# Mutations in an antibody Fv directed at ribosomal protein eL38

Target, large ribosomal subunit protein eL38: PPVSWGWGVGAVVRAQAVVRALSLCFAFQPRKIEEIKDFLLTARRKDAKSVKIKKNKDNVKFKVRCSRYLYTLVITDKEKAEKLKQSLPPGLAVKELK

Starting Fv, numbered sequentially along each chain: VH: EVQLVESGGGLVQPGGSLRLSCAASGFTISAAHMHWVRQAPGKGLEWVASIWVILGETSYADSVKGRFTISADTSKNTAYLQMNSLRAEDTAVYYCARWKKLKPPSDSSSYTRTIAYWGQGTLVTVSS VL: DIQMTQSPSSLSASVGDRVTITCRASQSISNYLAWYQQKPGKAPKLLIYSASSLLSGVPSRFSGSRSGTDFTLTISSLQPEDFATYYCQQSYSFEVTFGQGTKVEIK

A model of the two together, with the target as the first chain:
Amino acid sequence: PPVSWGWGVGAVVRAQAVVRALSLCFAFQPRKIEEIKDFLLTARRKDAKSVKIKKNKDNVKFKVRCSRYLYTLVITDKEKAEKLKQSLPPGLAVKELK
Amino acid sequence: EVQLVESGGGLVQPGGSLRLSCAASGFTISAAHMHWVRQAPGKGLEWVASIWVILGETSYADSVKGRFTISADTSKNTAYLQMNSLRAEDTAVYYCARWKKLKPPSDSSSYTRTIAYWGQGTLVTVSS
Amino acid sequence: DIQMTQSPSSLSASVGDRVTITCRASQSISNYLAWYQQKPGKAPKLLIYSASSLLSGVPSRFSGSRSGTDFTLTISSLQPEDFATYYCQQSYSFEVTFGQGTKVEIK
Repeated sequence: PPVSWGWGVGAVVRAQAVVRALSLCFAFQPRKIEEIKDFLLTARRKDAKSVKIKKNKDNVKFKVRCSRYLYTLVITDKEKAEKLKQSLPPGLAVKELK
Repeated sequence: EVQLVESGGGLVQPGGSLRLSCAASGFTISAAHMHWVRQAPGKGLEWVASIWVILGETSYADSVKGRFTISADTSKNTAYLQMNSLRAEDTAVYYCARWKKLKPPSDSSSYTRTIAYWGQGTLVTVSS
Repeated sequence: DIQMTQSPSSLSASVGDRVTITCRASQSISNYLAWYQQKPGKAPKLLIYSASSLLSGVPSRFSGSRSGTDFTLTISSLQPEDFATYYCQQSYSFEVTFGQGTKVEIK
């Protein structure tokens, strides 16, 4: 817990280890992206590996896997989802899930 | 079905300007990647410029950078190539091009994007 | 920029010959490589995408392969209608680049 952290040389090392551990935990969580343009900027990163597209009953989910994070964009407008499919980077593996 | 129709080519003197148009149908260019590719007489294909319309980002070949501007008008579903300070070496047939979604037989759940749609080309001749 | 080095620049062959054209990318492009055929006065025509996938309607005598950054287009038995110029093109990046072309002439 944060309030149990001491303040000294040993406490600084322990606090840095806790911050590093919290950063690693945060790194395993999916990242939500709210805007199409931000998703495209993420997908064009050199460390972007692949995009998965899943069409659900009420939305379409786009997930881009990068080295550290899986970034997710949820689109409810089917026309916008189709436009996003058309604009994905060319060198990126794209998989449409059922 | 996807169609691309180029226009605006012609004869122009060195230092002059021309604007090429690529009218698109069968898809909405607002979300598209659009490309200009040229071919000088007797020579190979040379990429000229690309536009990522949804992001508004452009890229140019070194040979045209600073002289050519690619743009898109989504209300007219048309891409443009503004060519300024033209030189004799810019003489070529100019094609606009767009990728097609293609699914390899070995992985039907995946697709690639490969240029497959080409216009007929428009000739630009730069000569005194 | 990704550079595509294509060889040979031209070749002469007889009907029935096996023809091989190679293309090397200046960096890894995975399998995002396409092959085009172009006849005089016409726009290029896609033959092969994803390095080895044959576009529907293209004769089976055409094939493509990849070894690392080296890519090969093979025509197993050259036909008179295959007299054309062939281009490789990387489909990996937004800046689309082509090899310089290989003109295939019939002896």

All structures and binding outcomes are in silico predictions from a model of the interface, not measurements.

## Heavy K101L

Heavy K101, in CDR-H3, forms a salt bridge with target E96. In the presence of K101L, predicted binding appears greatly enhanced, and this variant becomes the parent sequence. The leucine lies against target K85 and makes a backbone hydrogen bond to target Q86, while heavy W99 shifts from target Q86 to P90. Removing a positive charge beside target K85 may outweigh the lost salt bridge.

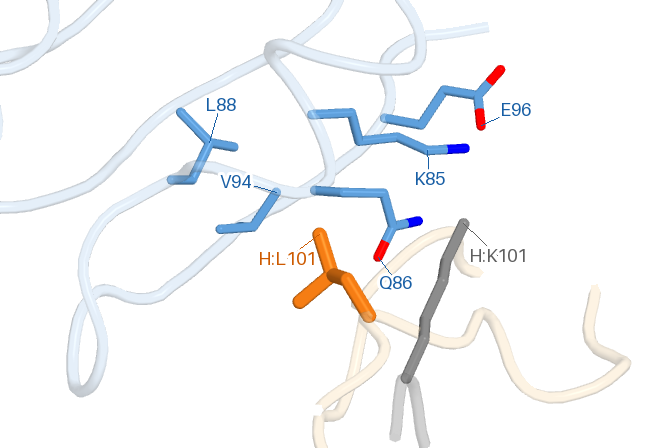
Heavy K101L near target K85, Q86 and E96, with the old side chain gray, the new one orange and target residues blue. Here and below, any dashes link polar atoms that lie close in one sampled model; the description keeps to bonds found in a majority of the models.

## Heavy L101N and Y111R

Heavy L101 contacts target K85 and Q86. Heavy Y111, also in CDR-H3, rests on target K85 and V94 and hydrogen-bonds to V94 and E96. For binding, L101N with Y111R is predicted to be strongly detrimental. The arginine keeps the backbone pairing with target V94 and forms a salt bridge with E96, but heavy K103 loses its own bridge there. Neither new side chain lies against target K85, which may explain the decline.

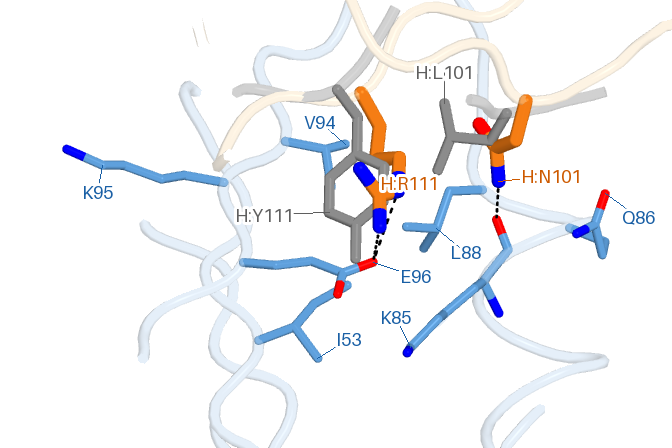
Heavy Y111R and L101N with target K85, V94 and E96.

## Heavy H33S and L101W

Heavy H33, in CDR-H1, contacts target S87 and hydrogen-bonds to the L88 backbone, while heavy L101 adjoins target K85. Once H33S and L101W are introduced, the modelled interaction weakens. The serine makes no lasting contact, and the tryptophan meets target Q86, L88 and V94 instead of K85. Either the missing histidine contacts or the added bulk could be responsible.

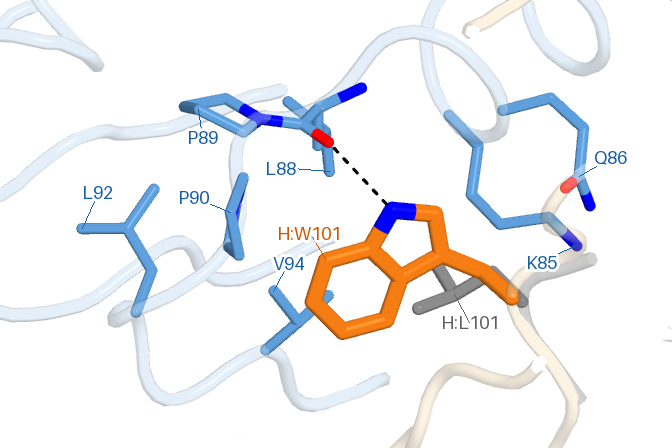
Heavy L101W with target K85, Q86, L88 and V94.

## Heavy W99M and R113Y

In CDR-H3, heavy W99 sits against target P90, and heavy R113 hydrogen-bonds to the backbone of target L92. Given W99M and R113Y, the variant is expected to bind about as well as the parent sequence, which is retained. The tyrosine makes contacts along target K85 to P90, while the methionine only grazes P90. Heavy K103 and S109 lose bonds to target E96, so gains and losses may cancel.

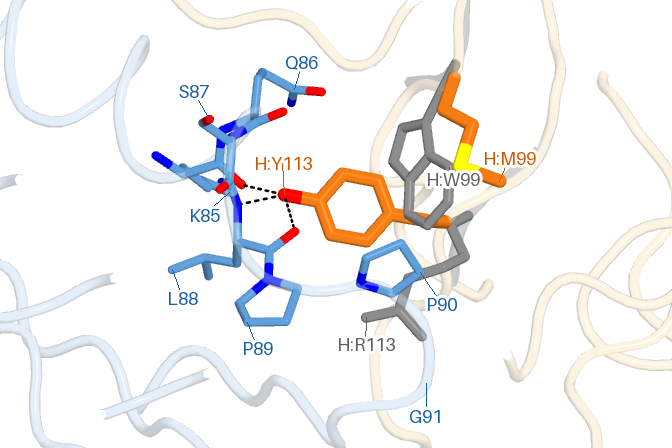
Heavy R113Y and W99M beside target K85 through G91.

## Light F94L

Light F94, in CDR-L3, rests against target P90. When binding is computed for F94L, the variant binds less strongly than the parent sequence. The leucine still meets target P90, so the contacts do not explain the decline.

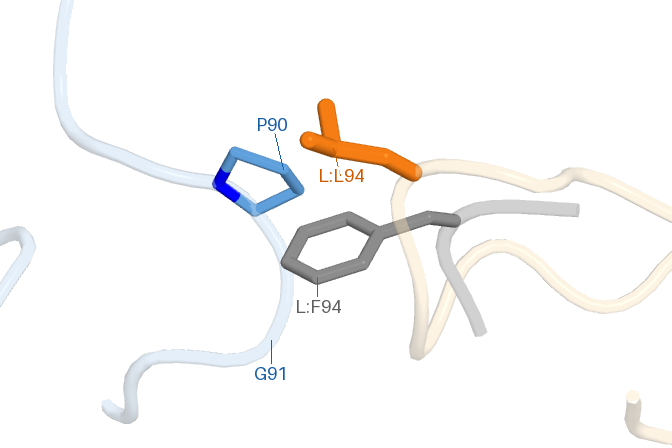
Light F94L with target P90 and G91.

## Heavy S109T

Heavy S109, in CDR-H3, lies against target E96 and hydrogen-bonds to its backbone through both main chain and side chain. In the presence of S109T, predicted binding appears essentially unaffected, and the mutation is not kept. Threonine preserves only the main-chain pairing, suggesting that the serine side chain contributes little.

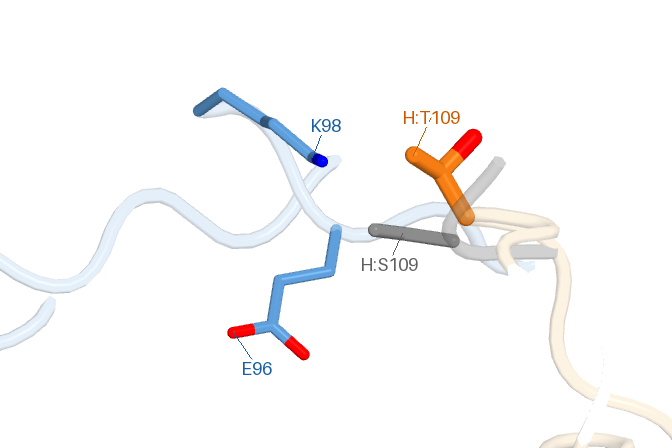
Heavy S109T with target E96 and K98.

## Heavy L101Q and R113K

Heavy L101 contacts target K85 and Q86, and heavy R113 bonds to the backbone of target L92. For binding, L101Q with R113K is predicted to be roughly neutral, and the parent sequence stands. The glutamine lies along target K85 and Q86, and the lysine bonds to the backbone of target Q86 and L88. An uncharged side chain resting on target K85 may suffice at heavy 101, although the mutations could also offset each other.

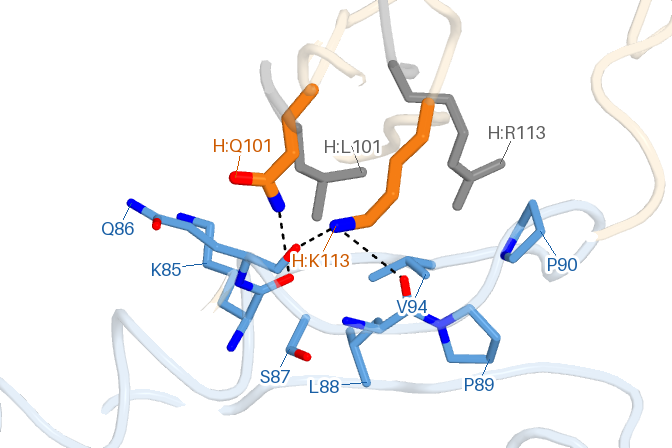
Heavy R113K and L101Q with target K85, Q86 and L88.

## Heavy L55V and L101R

Heavy L55, in CDR-H2, covers L40 and L41 on a target helix, while heavy L101 adjoins target K85. Once L55V and L101R are introduced, the modelled interaction weakens sharply. The shorter valine only skims target K37 and L40. The arginine reaches target V94 and bonds to the nearby backbone, and heavy R113 loses its bond to target L92. Poorer hydrophobic cover and a restored positive charge are both plausible causes.

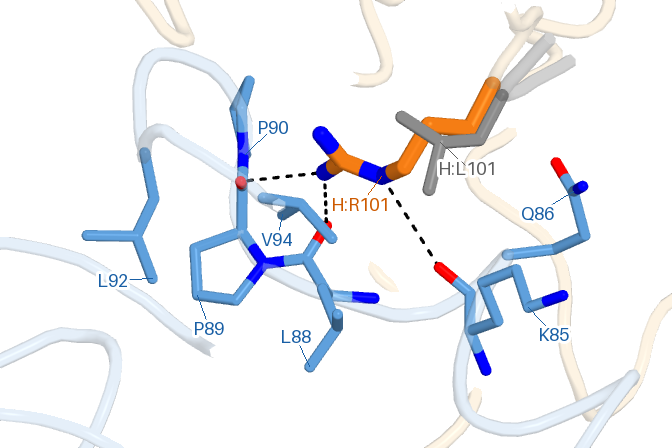
Heavy L101R with target K85, L88, P89 and V94.

## Light F94Q

The ring of light F94 contacts target P90. Given F94Q, the variant is expected to roughly equal the parent sequence in binding, and it is not carried forward. The glutamine lies against target P90 and G91. An aromatic ring thus seems dispensable, and since leucine fares worse, hydrophobicity alone does not account for this position.

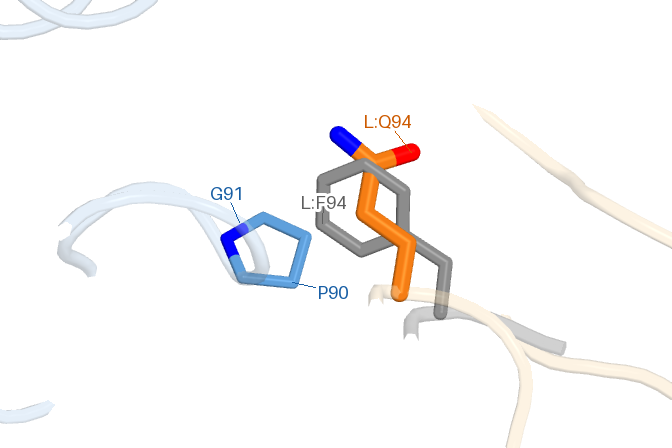
Light F94Q with target P90 and G91.

## Heavy W52E and K100Y

Heavy W52, in CDR-H2, touches target L40, R44 and P89 and hydrogen-bonds to the S87 backbone. Heavy K100, in CDR-H3, hardly reaches target Q86. With W52E and K100Y, the variant is computed to bind less strongly than the parent sequence. The tyrosine settles against target Q86, but the glutamate makes only marginal contact with target L40 and S87. Losing the large ring between helix and loop is a likely cause, though it is not tested alone.

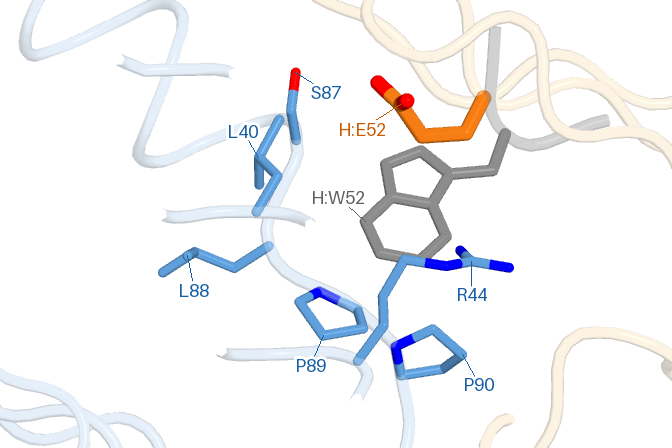
Heavy W52E with target L40, R44, S87 and P89.

## Heavy A31L and Y111N

Heavy A31, in CDR-H1, contacts target K83 and S87, and heavy Y111 engages target K85, V94 and E96. In the presence of A31L and Y111N, predicted binding appears diminished. The leucine keeps the alanine's contacts and lies closer against target S87. The asparagine holds target V94 and E96 but not K85, and heavy K103 and S109 lose bonds to target E96. A looser hold on this strand may be the cost, although an effect of A31L cannot be excluded.

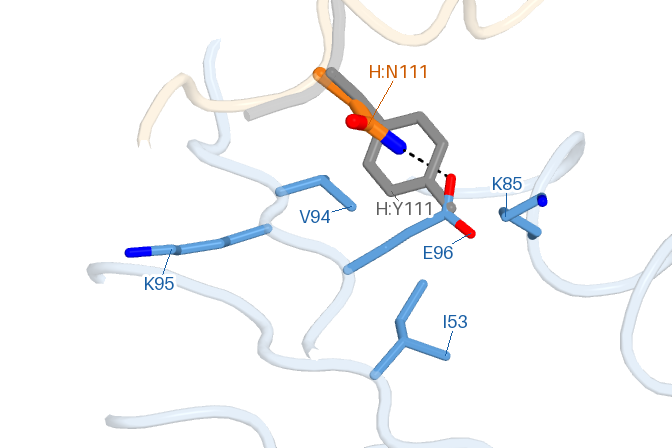
Heavy Y111N with target K85, V94 and E96.

## Heavy T28Q

Heavy T28, in CDR-H1, makes only glancing contact with target K83. For binding, T28Q is predicted to be about neutral, and it is not adopted. The glutamine remains just as peripheral, which probably explains the result. Heavy R113 meanwhile trades its backbone bond at target L92 for bonds at K85 and L88.

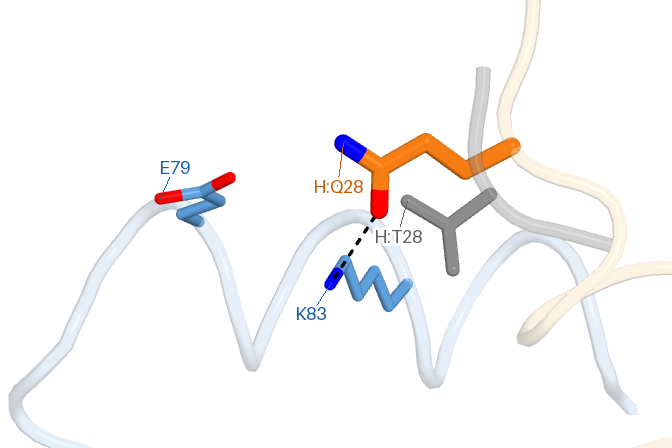
Heavy T28Q with target E79 and K83.

## Heavy W99M and R113I

Heavy W99 rests on target P90, and heavy R113 bonds to the backbone of target L92. Once W99M and R113I are introduced, the modelled interaction strengthens, and this variant becomes the parent sequence. The methionine keeps contact with target P90 and the isoleucine nestles against target L88, P89 and P90, although heavy K103 loses its salt bridge. The earlier W99M and R113Y variant differs only at heavy 113, so alongside methionine, compact isoleucine appears to suit this nonpolar loop better than tyrosine. The contribution of W99M itself is unresolved.

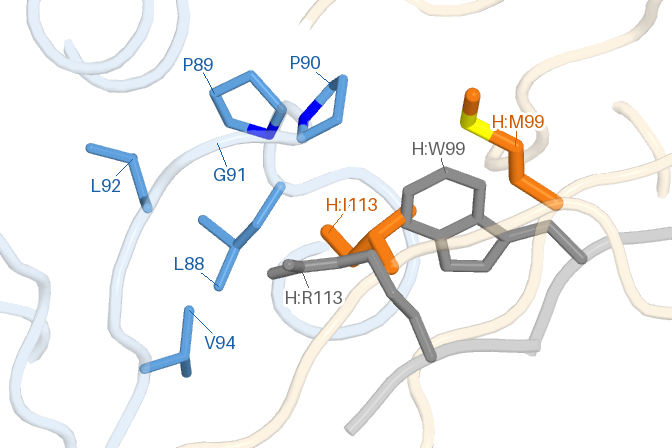
Heavy R113I and W99M with target L88, P89 and P90.

## Heavy W52K and light S91Y

Heavy W52 spans target L40, R44, S87 and P89, whereas light S91, in CDR-L3, only brushes target P90 and G91. Given heavy W52K and light S91Y, the variant is expected to fall far short of the parent sequence in binding. The Fv cannot be placed reliably on the target, so new contacts are unknown. Lysine may be repelled by target R44 while failing to replace the ring, or tyrosine may crowd the loop.

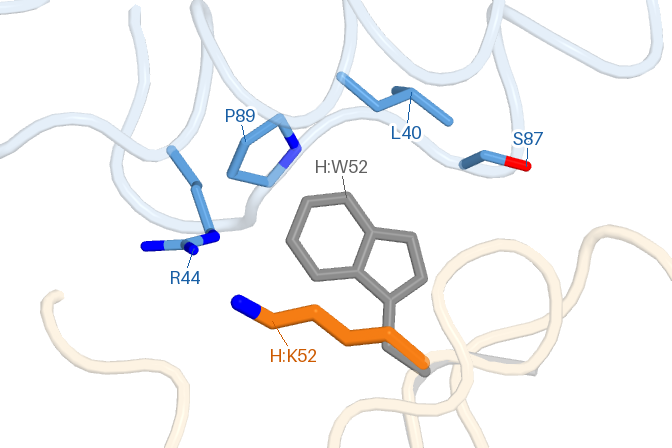
Heavy W52K with target L40, R44, S87 and P89.

## Heavy W52I and K100Y

Heavy W52 links target L40 and R44 with S87 and P89, and heavy K100 sits at the fringe of target Q86. When binding is modelled for W52I with K100Y, the variant binds much less strongly than the parent sequence. The tyrosine again meets target Q86, while the isoleucine retains only target R44. A smaller hydrophobic residue seems unable to stand in for tryptophan, although K100Y may share responsibility.

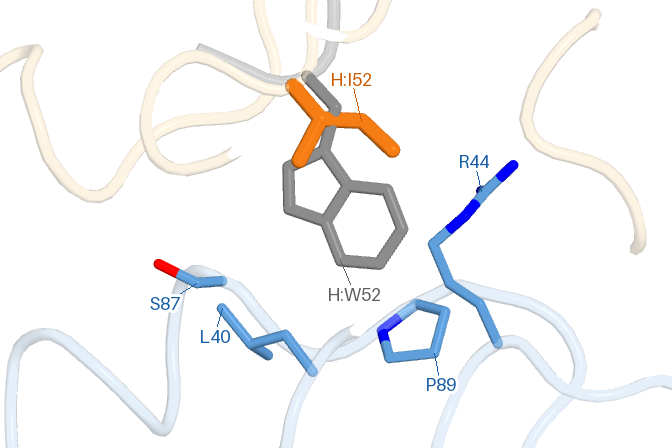
Heavy W52I with target L40, R44, S87 and P89.

## Heavy L55E

Heavy L55 lies across target K37, L40 and L41. In the presence of L55E, predicted binding appears severely diminished. No dependable bound arrangement emerges. Placing a carboxylate against the target's leucines is probably too costly, even with target K37 nearby to offer an opposite charge.

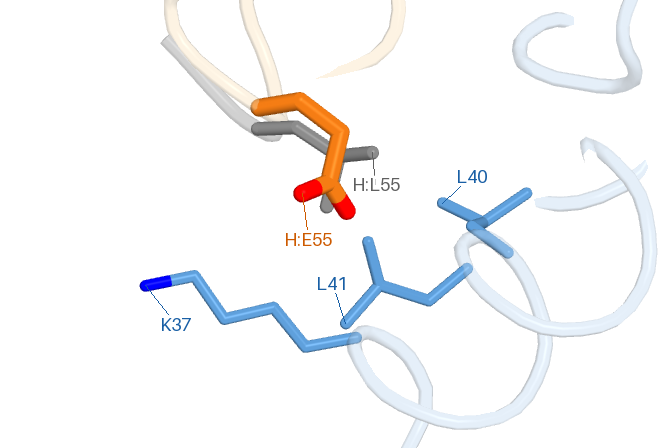
Heavy L55E with target K37, L40 and L41.

## Heavy P104L and light Y92L

Heavy P104, in CDR-H3, has no persistent target contact, and light Y92, in CDR-L3, forms a main-chain hydrogen bond with target G91. For binding, heavy P104L with light Y92L is predicted to be beneficial, and both are kept. Heavy L104 likewise lacks a stable contact, and light L92 only grazes target P90 and G91. Elsewhere, heavy I54 gains contact with target S87, and heavy Y111 no longer rests on target E96. These changes do not clearly explain the improvement.

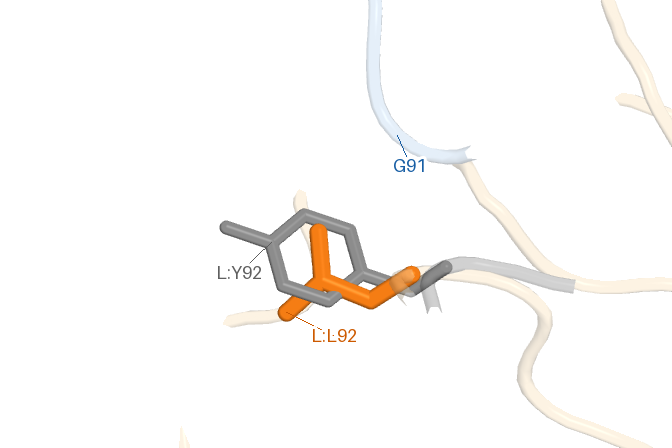
Light Y92L with target G91.

## The resulting design

The best design overall carries heavy W99M, K101L, P104L and R113I with light Y92L. Its interface is confidently modelled, and it is predicted to bind far better than the starting Fv.

Final sequence: VH: EVQLVESGGGLVQPGGSLRLSCAASGFTISAAHMHWVRQAPGKGLEWVASIWVILGETSYADSVKGRFTISADTSKNTAYLQMNSLRAEDTAVYYCARMKLLKLPSDSSSYTITIAYWGQGTLVTVSS VL: DIQMTQSPSSLSASVGDRVTITCRASQSISNYLAWYQQKPGKAPKLLIYSASSLLSGVPSRFSGSRSGTDFTLTISSLQPEDFATYYCQQSLSFEVTFGQGTKVEIK

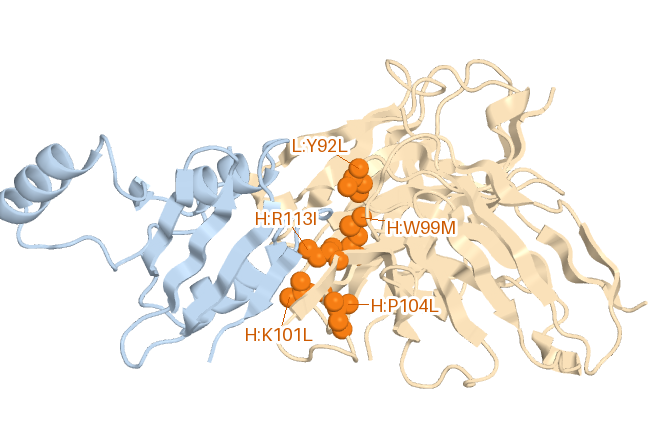
The whole final complex, with the target pale blue, the binder pale orange and side chains that differ from the start as orange spheres.

At the target helix bearing K37, L40, L41 and R44, the predictions favor broad hydrophobic cover, with leucine at heavy 55 and tryptophan at heavy 52. Heavy E57 adds a salt bridge to target R44, and heavy H33 bonds to the backbone of target S87 and L88.

Along target K85 to P90, they favor uncharged, medium-sized side chains: leucine at heavy 101, and isoleucine at heavy 113 paired with methionine at heavy 99. Light 94 accepts phenylalanine or glutamine. The target strand from V94 to E96 is held by backbone pairing with heavy 109, where serine or threonine serves, and heavy 111, where tyrosine also reaches target K85.

The predictions most directly disfavor glutamate at heavy 55, lysine at heavy 101 and leucine at light 94. Replacing heavy H33, W52 or Y111 also looks unfavorable, although that evidence comes only from paired mutations.